Reading a minibinder interface on HigB-2

A phenylalanine stands out from a helix of the toxin HigB-2, with arginines a turn away and a strand bearing a tryptophan nearby. This surface is the site for a 73-residue helical minibinder. All structures here, and all gains, losses and neutral effects, are computed estimates rather than measurements.

Target: MKLLKWIGSSKKDLRKFPKEVQEAIGFALRRAQEGKKYNNAKRLKGIKATELIERDRSGTYRAVYTTEIKNIVYVLHAFQKKSKRGIKTPIQEINLIKQRLKEVKILNNQVKK

Starting binder: QLIKIDQKFAQKILDLVYEIAEKNGSPHKAIKEAIEIYKKEGSEDSKKAAAFLESILNKKNGWLEFLDLYQPQ

Co-folded model of the target and the binder:
Amino acid sequence: MKLLKWIGSSKKDLRKFPKEVQEAIGFALRRAQEGKKYNNAKRLKGIKATELIERDRSGTYRAVYTTEIKNIVYVLHAFQKKSKRGIKTPIQEINLIKQRLKEVKILNNQVKK
Amino acid sequence: QLIKIDQKFAQKILDLVYEIAEKNGSPHKAIKEAIEIYKKEGSEDSKKAAAFLESILNKKNGWLEFLDLYQPQ
Repeated sequence: MKLLKWIGSSKKDLRKFPKEVQEAIGFALRRAQEGKKYNNAKRLKGIKATELIERDRSGTYRAVYTTEIKNIVYVLHAFQKKSKRGIKTPIQEINLIKQRLKEVKILNNQVKK
Repeated sequence: QLIKIDQKFAQKILDLVYEIAEKNGSPHKAIKEAIEIYKKEGSEDSKKAAAFLESILNKKNGWLEFLDLYQPQ
């Protein structure tokens, strides 16, 4: 089973979400640790990361993680999509995800044999 | 304040919750349903399982605390 690691403020941001959203995302993250996918998980186009989408009466929430580095689930970002129009991840969130993915790669290059 | 239980026992509880969630599509409802299953079973282990799940459900951040505490060794 994979370890779970939080990058940047991802845990702090996720802790702000409604309880039912945290439960759904948490289930999906645990499933990812077990090497399995949850039904609401989708690959981000052009990025080696997976996005979870959870809808709540208070809005739509997303969490982004990767499992493709060192058998670890890295949680890269968690955010509420402020616009209700469209399904696309806003560019500012994409940029943060890319930045944190670079941080994970640097972290793994610094952990040598 | 999560109730501390053995990691193998915690995983067994999660496997039941996953099975239910796959059928009903709702992790929150699956946790509630698993609690009722354990309460009906009524053994000491099942009472511990129900209490464990209730301790998670009763806290806003309970599931995130569980994820941090129950990492693989």

Each variant is compared with the working design, the best so far, which changes only when a variant beats it. Substitutions come in pairs, so their individual effects usually remain uncertain. Target residues are always called so; all others are the binder's.

Problem. What happens with Leu57Pro in helix 3 and Leu67Phe in helix 4?

Solution. The variant comes out far behind in the prediction. Pro57 keeps the backbone hydrogen bond to target Lys19, and Phe67 still meets target Leu4, Gly26 and Arg30 but loses Leu29. Proline may strain its helix, or the rigid ring may fit poorly.

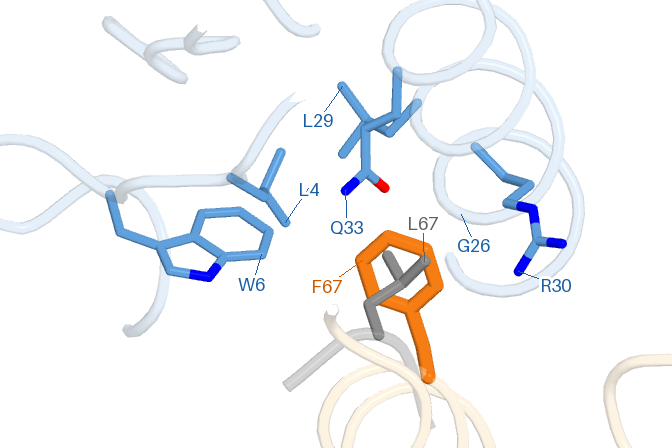
Leu67Phe near target Leu4, Gly26, Leu29 and Arg30, with the old side chain gray, the new one orange and target residues blue. These views use one predicted model apiece and draw its polar contacts as dashes; the text goes by what most predictions agree on, which may be fewer bonds.

Problem. How do Gly25Asp, in a loop, and Leu57Phe fare?

Solution. The prediction is essentially unchanged. Position 25 has no lasting target contact either way. Phe57 adds packing against target Lys19 and keeps the backbone bond, which needs no particular side chain.

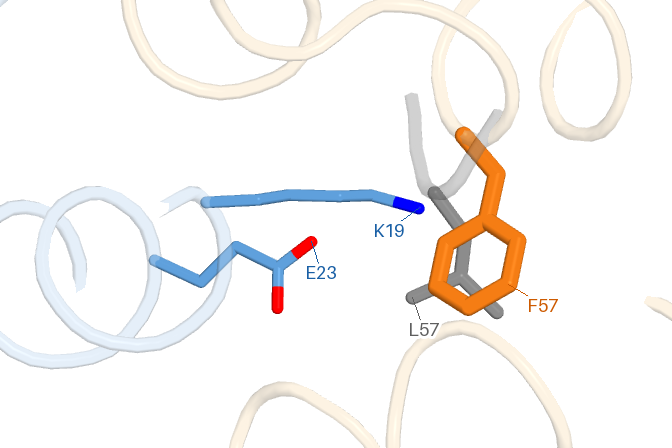
Leu57Phe beside target Lys19 and Glu23.

Problem. What follows from Leu64Thr in helix 4 and Pro72Ile in the tail?

Solution. The modelled interaction gets weaker. Thr64 gains a hydrogen bond to target Gln22 but loses target Leu14. Proline lay against target Met1, Lys2 and Leu3, whereas isoleucine reaches only Leu3. The new bond may not repay the lost packing.

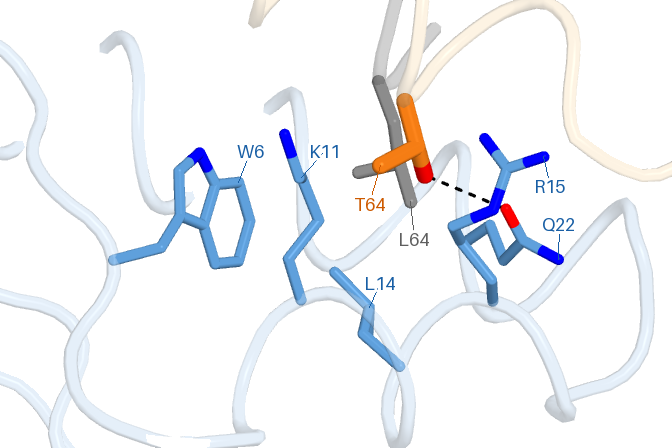
Leu64Thr among target Trp6, Leu14, Arg15 and Gln22.

Problem. What about Leu14Ser in helix 1 with Pro72Arg?

Solution. The calculation disfavors the pair. Ser14 hydrogen-bonds to target Arg30 where leucine packed, and Arg72 makes no steady contact. Proline's rigid ring may help hold the tail against the target.

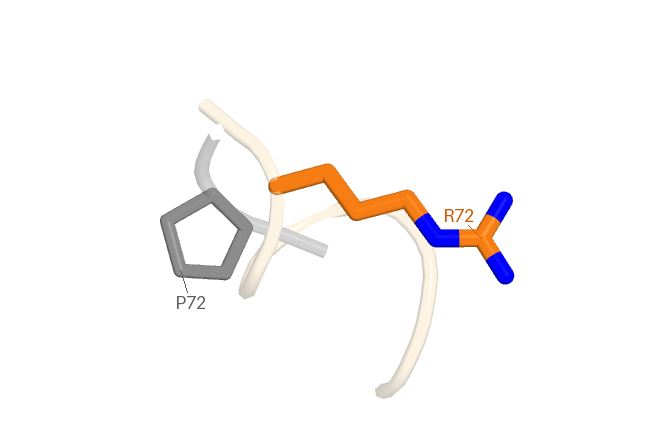
Pro72Arg, with the old binder overlaid on the new pose and no target residue near enough to draw.

Problem. How does the complex respond to Leu14Gly and, in helix 4, Asp68Phe?

Solution. The result is a predicted loss. Glycine leaves target Arg30 untouched and generally makes helices less stable. Phe68 rests on target Trp6 and Lys11 but cannot replace aspartate's hydrogen bond to the first or salt bridge to the second.

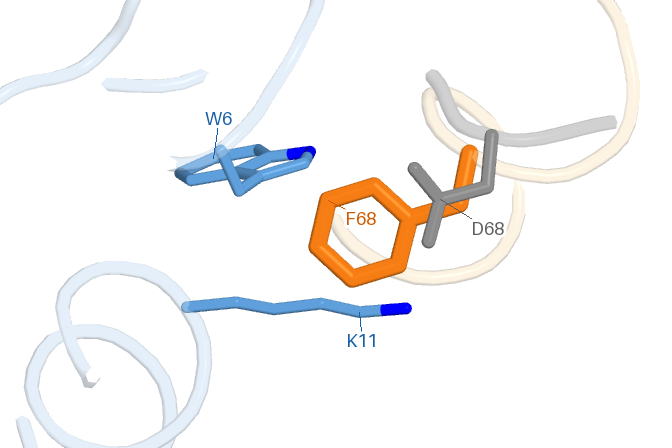
Asp68Phe beside target Trp6 and Lys11.

Problem. What do Leu57Val and the loop substitution Lys59Asp do?

Solution. The variant finishes about level in the prediction. Val57 preserves the backbone bond to target Lys19. Position 59 only grazes that lysine with either charge, which may explain why the reversal matters little.

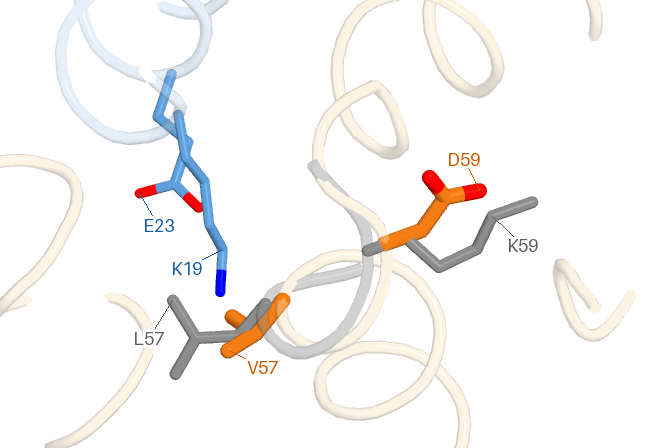
Leu57Val and Lys59Asp near target Lys19 and Glu23.

Problem. Where do His28Asn in helix 2 and Gln71Tyr in the tail leave the design?

Solution. They bring a large predicted loss. Asn28 retains the hydrogen bond to target Glu23 but stops packing on it. Gln71 was hydrogen-bonded to target Gln33 and the backbone of target Leu4; tyrosine gives up both and turns toward target Met1 and Arg30. Losing that anchor is a plausible cause.

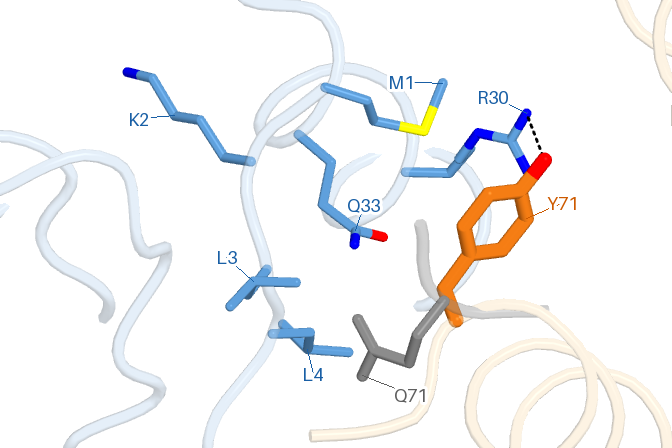
Gln71Tyr near target Met1, Leu4, Arg30 and Gln33.

Problem. What is the effect of Glu22Met in helix 1 with Asp68Gln?

Solution. The calculation is indifferent. Met22 packs against target Arg31 in place of a salt bridge. Gln68 rests on target Lys11, losing that salt bridge and the bond to target Trp6. Both charge pairs seem dispensable, perhaps because water competes for them.

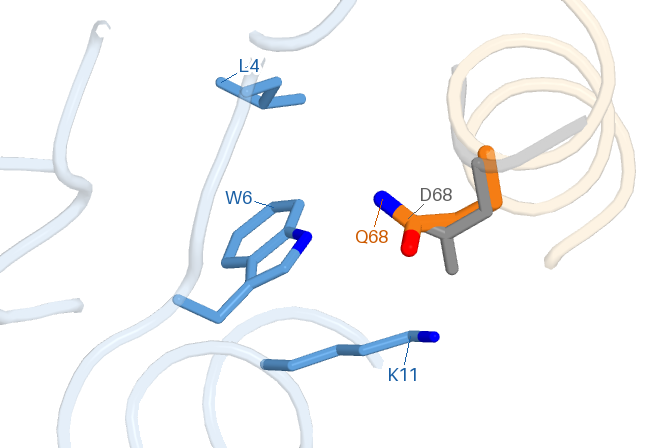
Asp68Gln near target Leu4, Trp6 and Lys11.

Problem. What comes of Lys60Ile, in a loop, and Leu67Lys?

Solution. The variant falls far behind, and the prediction cannot place it reliably on the target. Lys60 only skimmed the surface, but Leu67 nestled among target Leu4, Gly26, Leu29 and Arg30. A positive charge in that largely nonpolar spot, beside an arginine, is the likelier culprit.

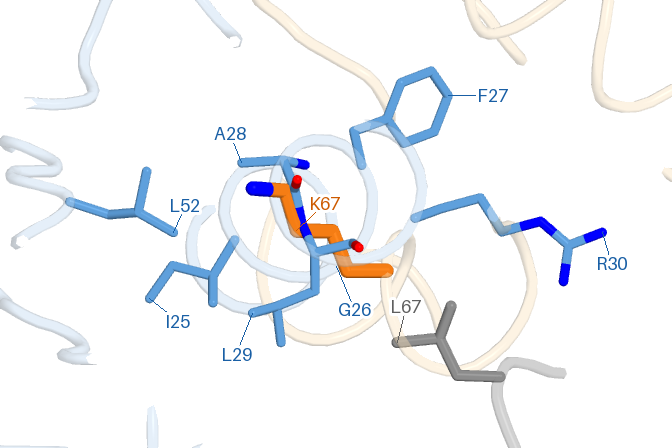
Leu67Lys overlaid on the earlier design's pose, near target Gly26, Leu29 and Arg30.

Problem. How do Gln11Glu and Leu14Phe, both in helix 1, perform?

Solution. The modelled interaction gets stronger, and this becomes the working design. Glu11 gives up glutamine's hydrogen bonds to target Arg30 and Glu34 and only brushes the arginine, while Phe14 packs against it as leucine did. Charge attraction or a ring against arginine could help, but the contacts do not settle the cause.

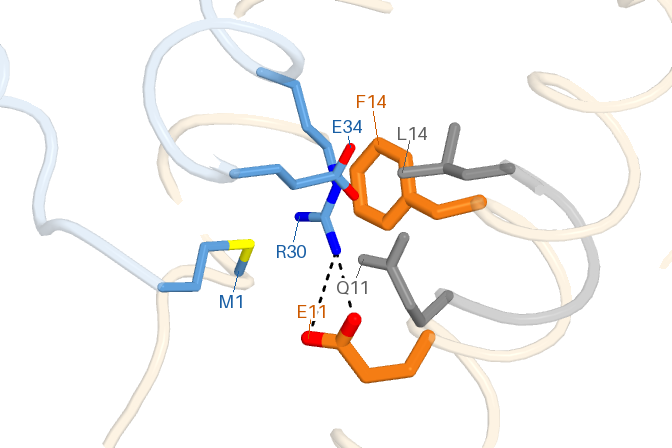
Gln11Glu and Leu14Phe near target Met1, Arg30 and Glu34.

Problem. What changes with Leu67Tyr and Asp68Glu?

Solution. There is no clear predicted gain or loss. Tyr67 packs on target Leu4, Leu29 and Arg30 and hydrogen-bonds to target Gln33. The longer Glu68 keeps aspartate's bonds to target Trp6 and Lys11. A ring can therefore fit at 67, so bulk alone is unlikely to explain the Phe67 variant.

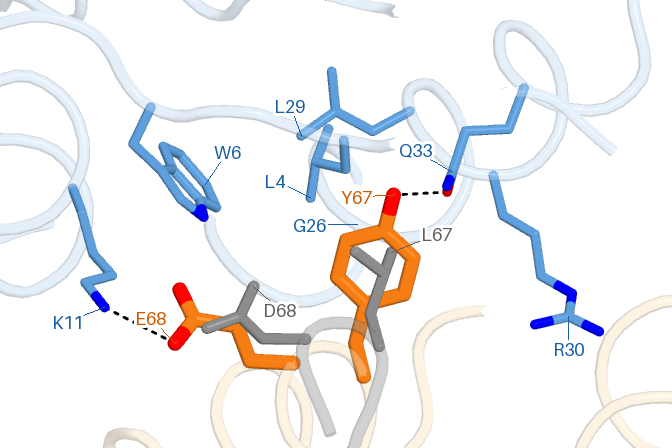
Leu67Tyr and Asp68Glu among target Leu4, Trp6, Lys11, Leu29, Arg30 and Gln33.

Problem. What if helix 1 takes Glu11Leu and Phe14Leu?

Solution. The pair is predicted to destabilize the complex. Both leucines make only glancing contact with target Arg30, so this arginine loses an acidic neighbor and a packing partner together. Either could matter.

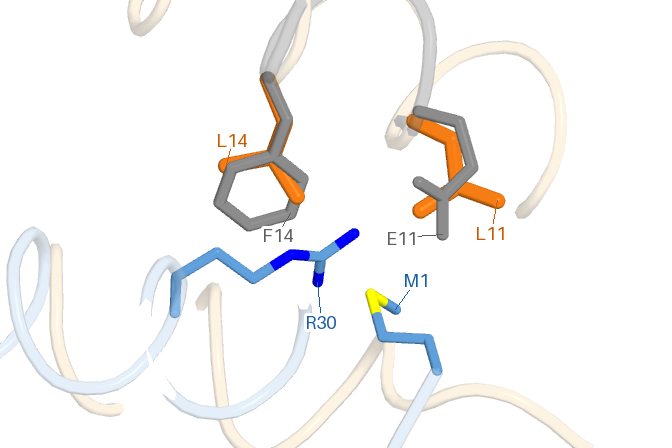
Glu11Leu and Phe14Leu near target Met1 and Arg30.

Problem. How does Val17Phe in helix 1 fare alongside Gln71Tyr?

Solution. The calculation strongly disfavors it. Phe17 still meets target Phe27, but Ile31 loses that ring, suggesting crowding. Tyr71 again abandons the backbone of target Leu4. Two large losses now share this tyrosine, though neither isolates it.

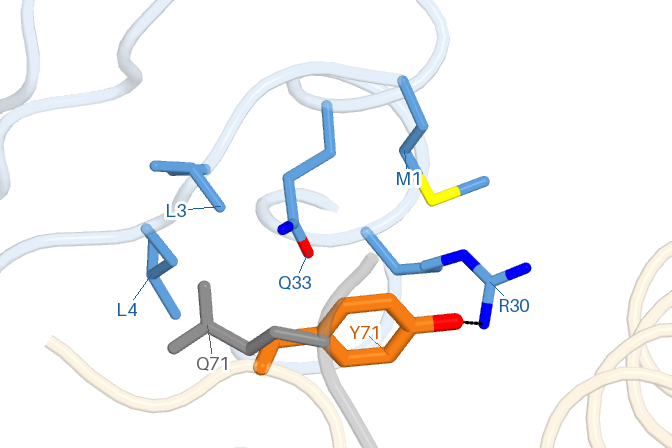
Gln71Tyr near target Met1, Leu4 and Arg30.

Problem. What results from Phe14Met and Tyr18Ala in helix 1?

Solution. The prediction hardly moves. Met14 has no steady contact. Ala18 still touches target Phe27 and Arg31, but lacks tyrosine's packing on target Arg30 and its bond to the Phe27 backbone. The contacts do not explain why these losses cost so little.

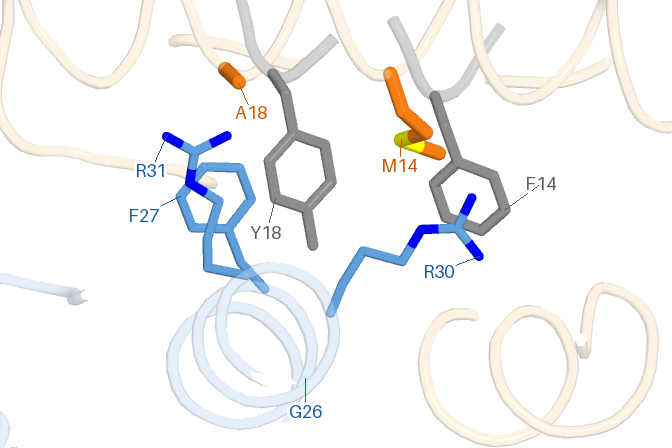
Phe14Met and Tyr18Ala near target Phe27, Arg30 and Arg31.

Problem. What do Tyr18Asp and Lys60Asp bring?

Solution. This variant comes out behind in the prediction. Asp18 forms salt bridges with target Arg31 and Lys36 but sits close to the like charge of target Glu34. Asp60 loses lysine's bond to the backbone of target Lys16. Since the Ala18 variant held level, the added charges are more suspect than the missing ring.

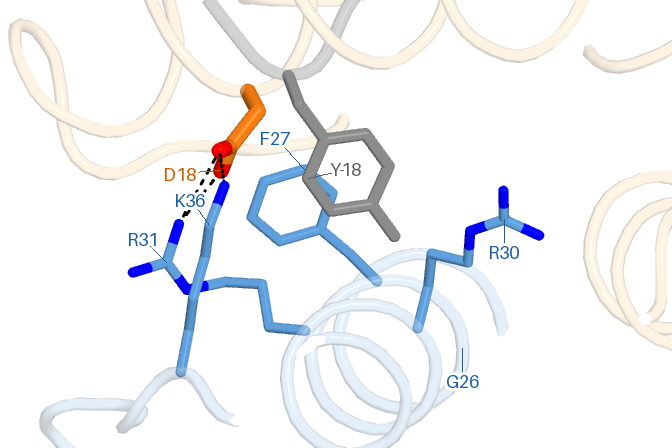
Tyr18Asp near target Phe27, Arg31 and Lys36.

Problem. How does the design take Pro27Tyr in helix 2 with Gln71Leu?

Solution. The modelled interaction gets much weaker. Tyr27 keeps proline's contacts with target Ala24 and Phe27 and adds target Tyr38. Leu71 packs on target Leu4 but cannot hydrogen-bond to its backbone, a bond missing whenever Gln71 is replaced. Removing proline may also disturb helix 2.

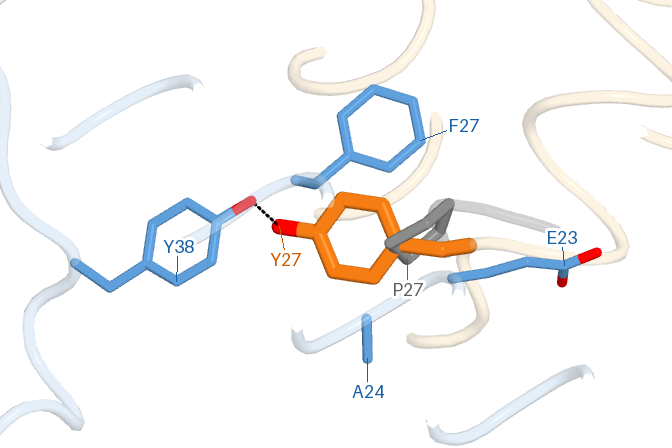
Pro27Tyr beside target Ala24, Phe27 and Tyr38.

Problem. What happens with Ile31Tyr in helix 2 and Leu64Met?

Solution. A large predicted loss follows. Isoleucine packed on target Glu23 and Phe27, while tyrosine finds no stable contact. Met64 keeps target Leu14 and trades Gln22 for Trp6 and Arg15, so a poor fit at 31 seems the likelier cause.

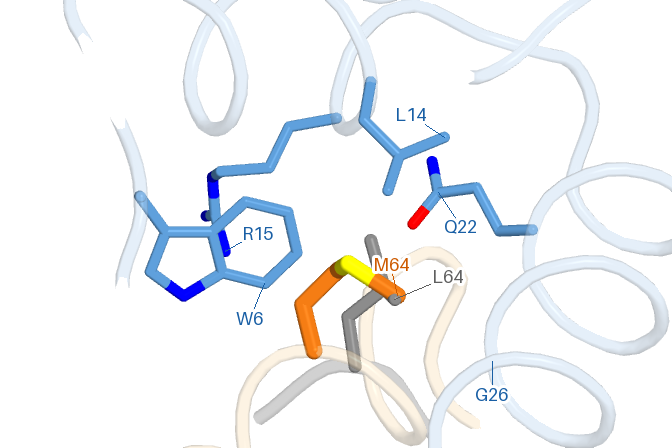
Leu64Met among target Trp6, Leu14, Arg15 and Gln22.

Problem. What is the outcome of Glu11Asp with Phe14Leu?

Solution. The calculation disfavors the variant. Asp11 and Leu14 both merely skim target Arg30. Keeping a negative charge at 11 is not enough in this pair; glutamate's length or helix preference may count, as may the lost ring.

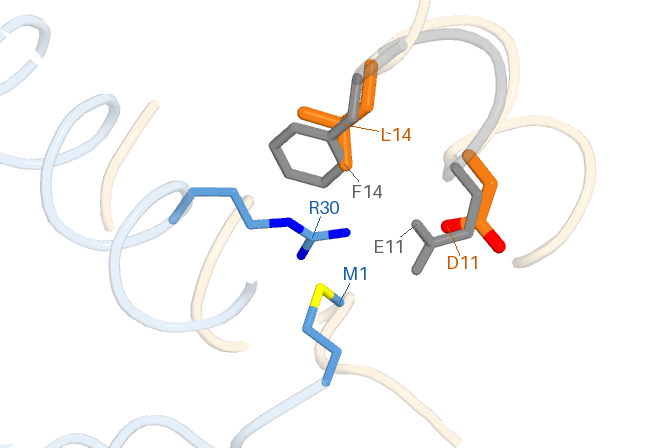
Glu11Asp and Phe14Leu near target Met1 and Arg30.

Problem. How does Phe14Leu fare with Val17Ala?

Solution. The variant comes out ahead in the prediction and becomes the working design. Leu14 packs on target Arg30, Ala17 still touches target Phe27, and Glu11 now meets target Met1. Alanine suits helices and may let the ring settle more comfortably. Phe14 is evidently not essential, which hints that replacing Glu11 contributed to the earlier losses involving Phe14Leu.

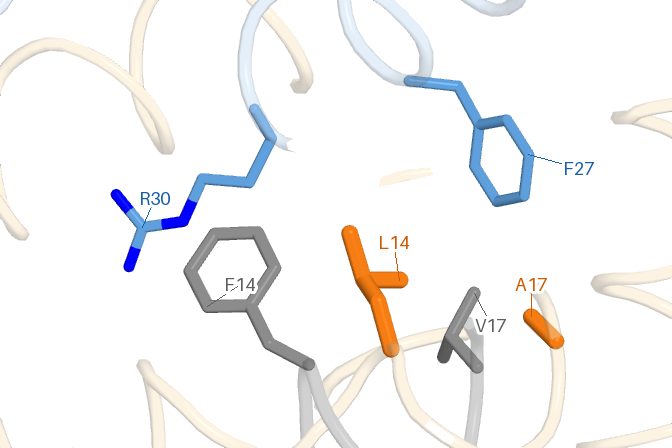
Phe14Leu and Val17Ala beside target Phe27 and Arg30.

This last variant is the best overall. It is predicted, with a confidently modelled interface, to improve on the start, from which it differs only by Gln11Glu and Val17Ala.

Final binder: QLIKIDQKFAEKILDLAYEIAEKNGSPHKAIKEAIEIYKKEGSEDSKKAAAFLESILNKKNGWLEFLDLYQPQ

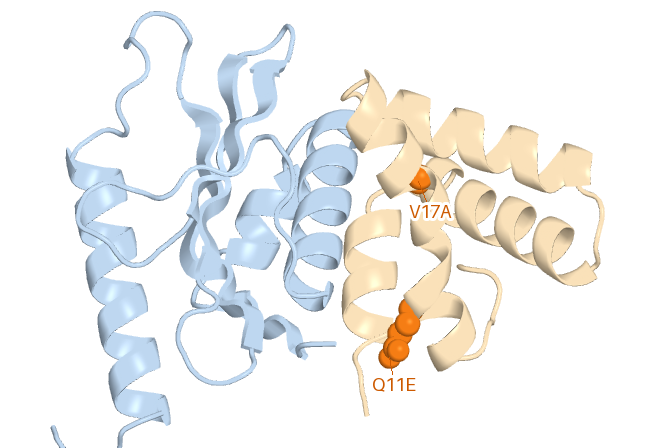
The final complex, target pale blue and binder pale orange, with side chains that differ from the start as orange spheres.

The predictions favor a close, largely nonpolar fit around target Phe27, supplied by Ala17, Tyr18, Ala21, Pro27, Ile31 and Trp63. Variants with new aromatic rings at 17, 27 or 31 all fall far behind. Near target Arg30, they favor glutamate at 11 and leucine or phenylalanine at 14.

Toward the target's first strand, the calculation favors hydrophobic packing from Leu64, leucine or tyrosine at 67, and Pro72, with Gln71 hydrogen-bonding to the backbone of target Leu4. Positions 22, 25, 59 and 68 appear more forgiving, as does 57 with leucine, valine or phenylalanine.

With the caution that every substitution had a partner, the predictions argue against replacing Gln71 or Pro72, and against lysine at 67, proline at 57, aspartate at 18, and glycine or serine at 14. Extra salt bridges alone do not ensure a predicted gain on this target.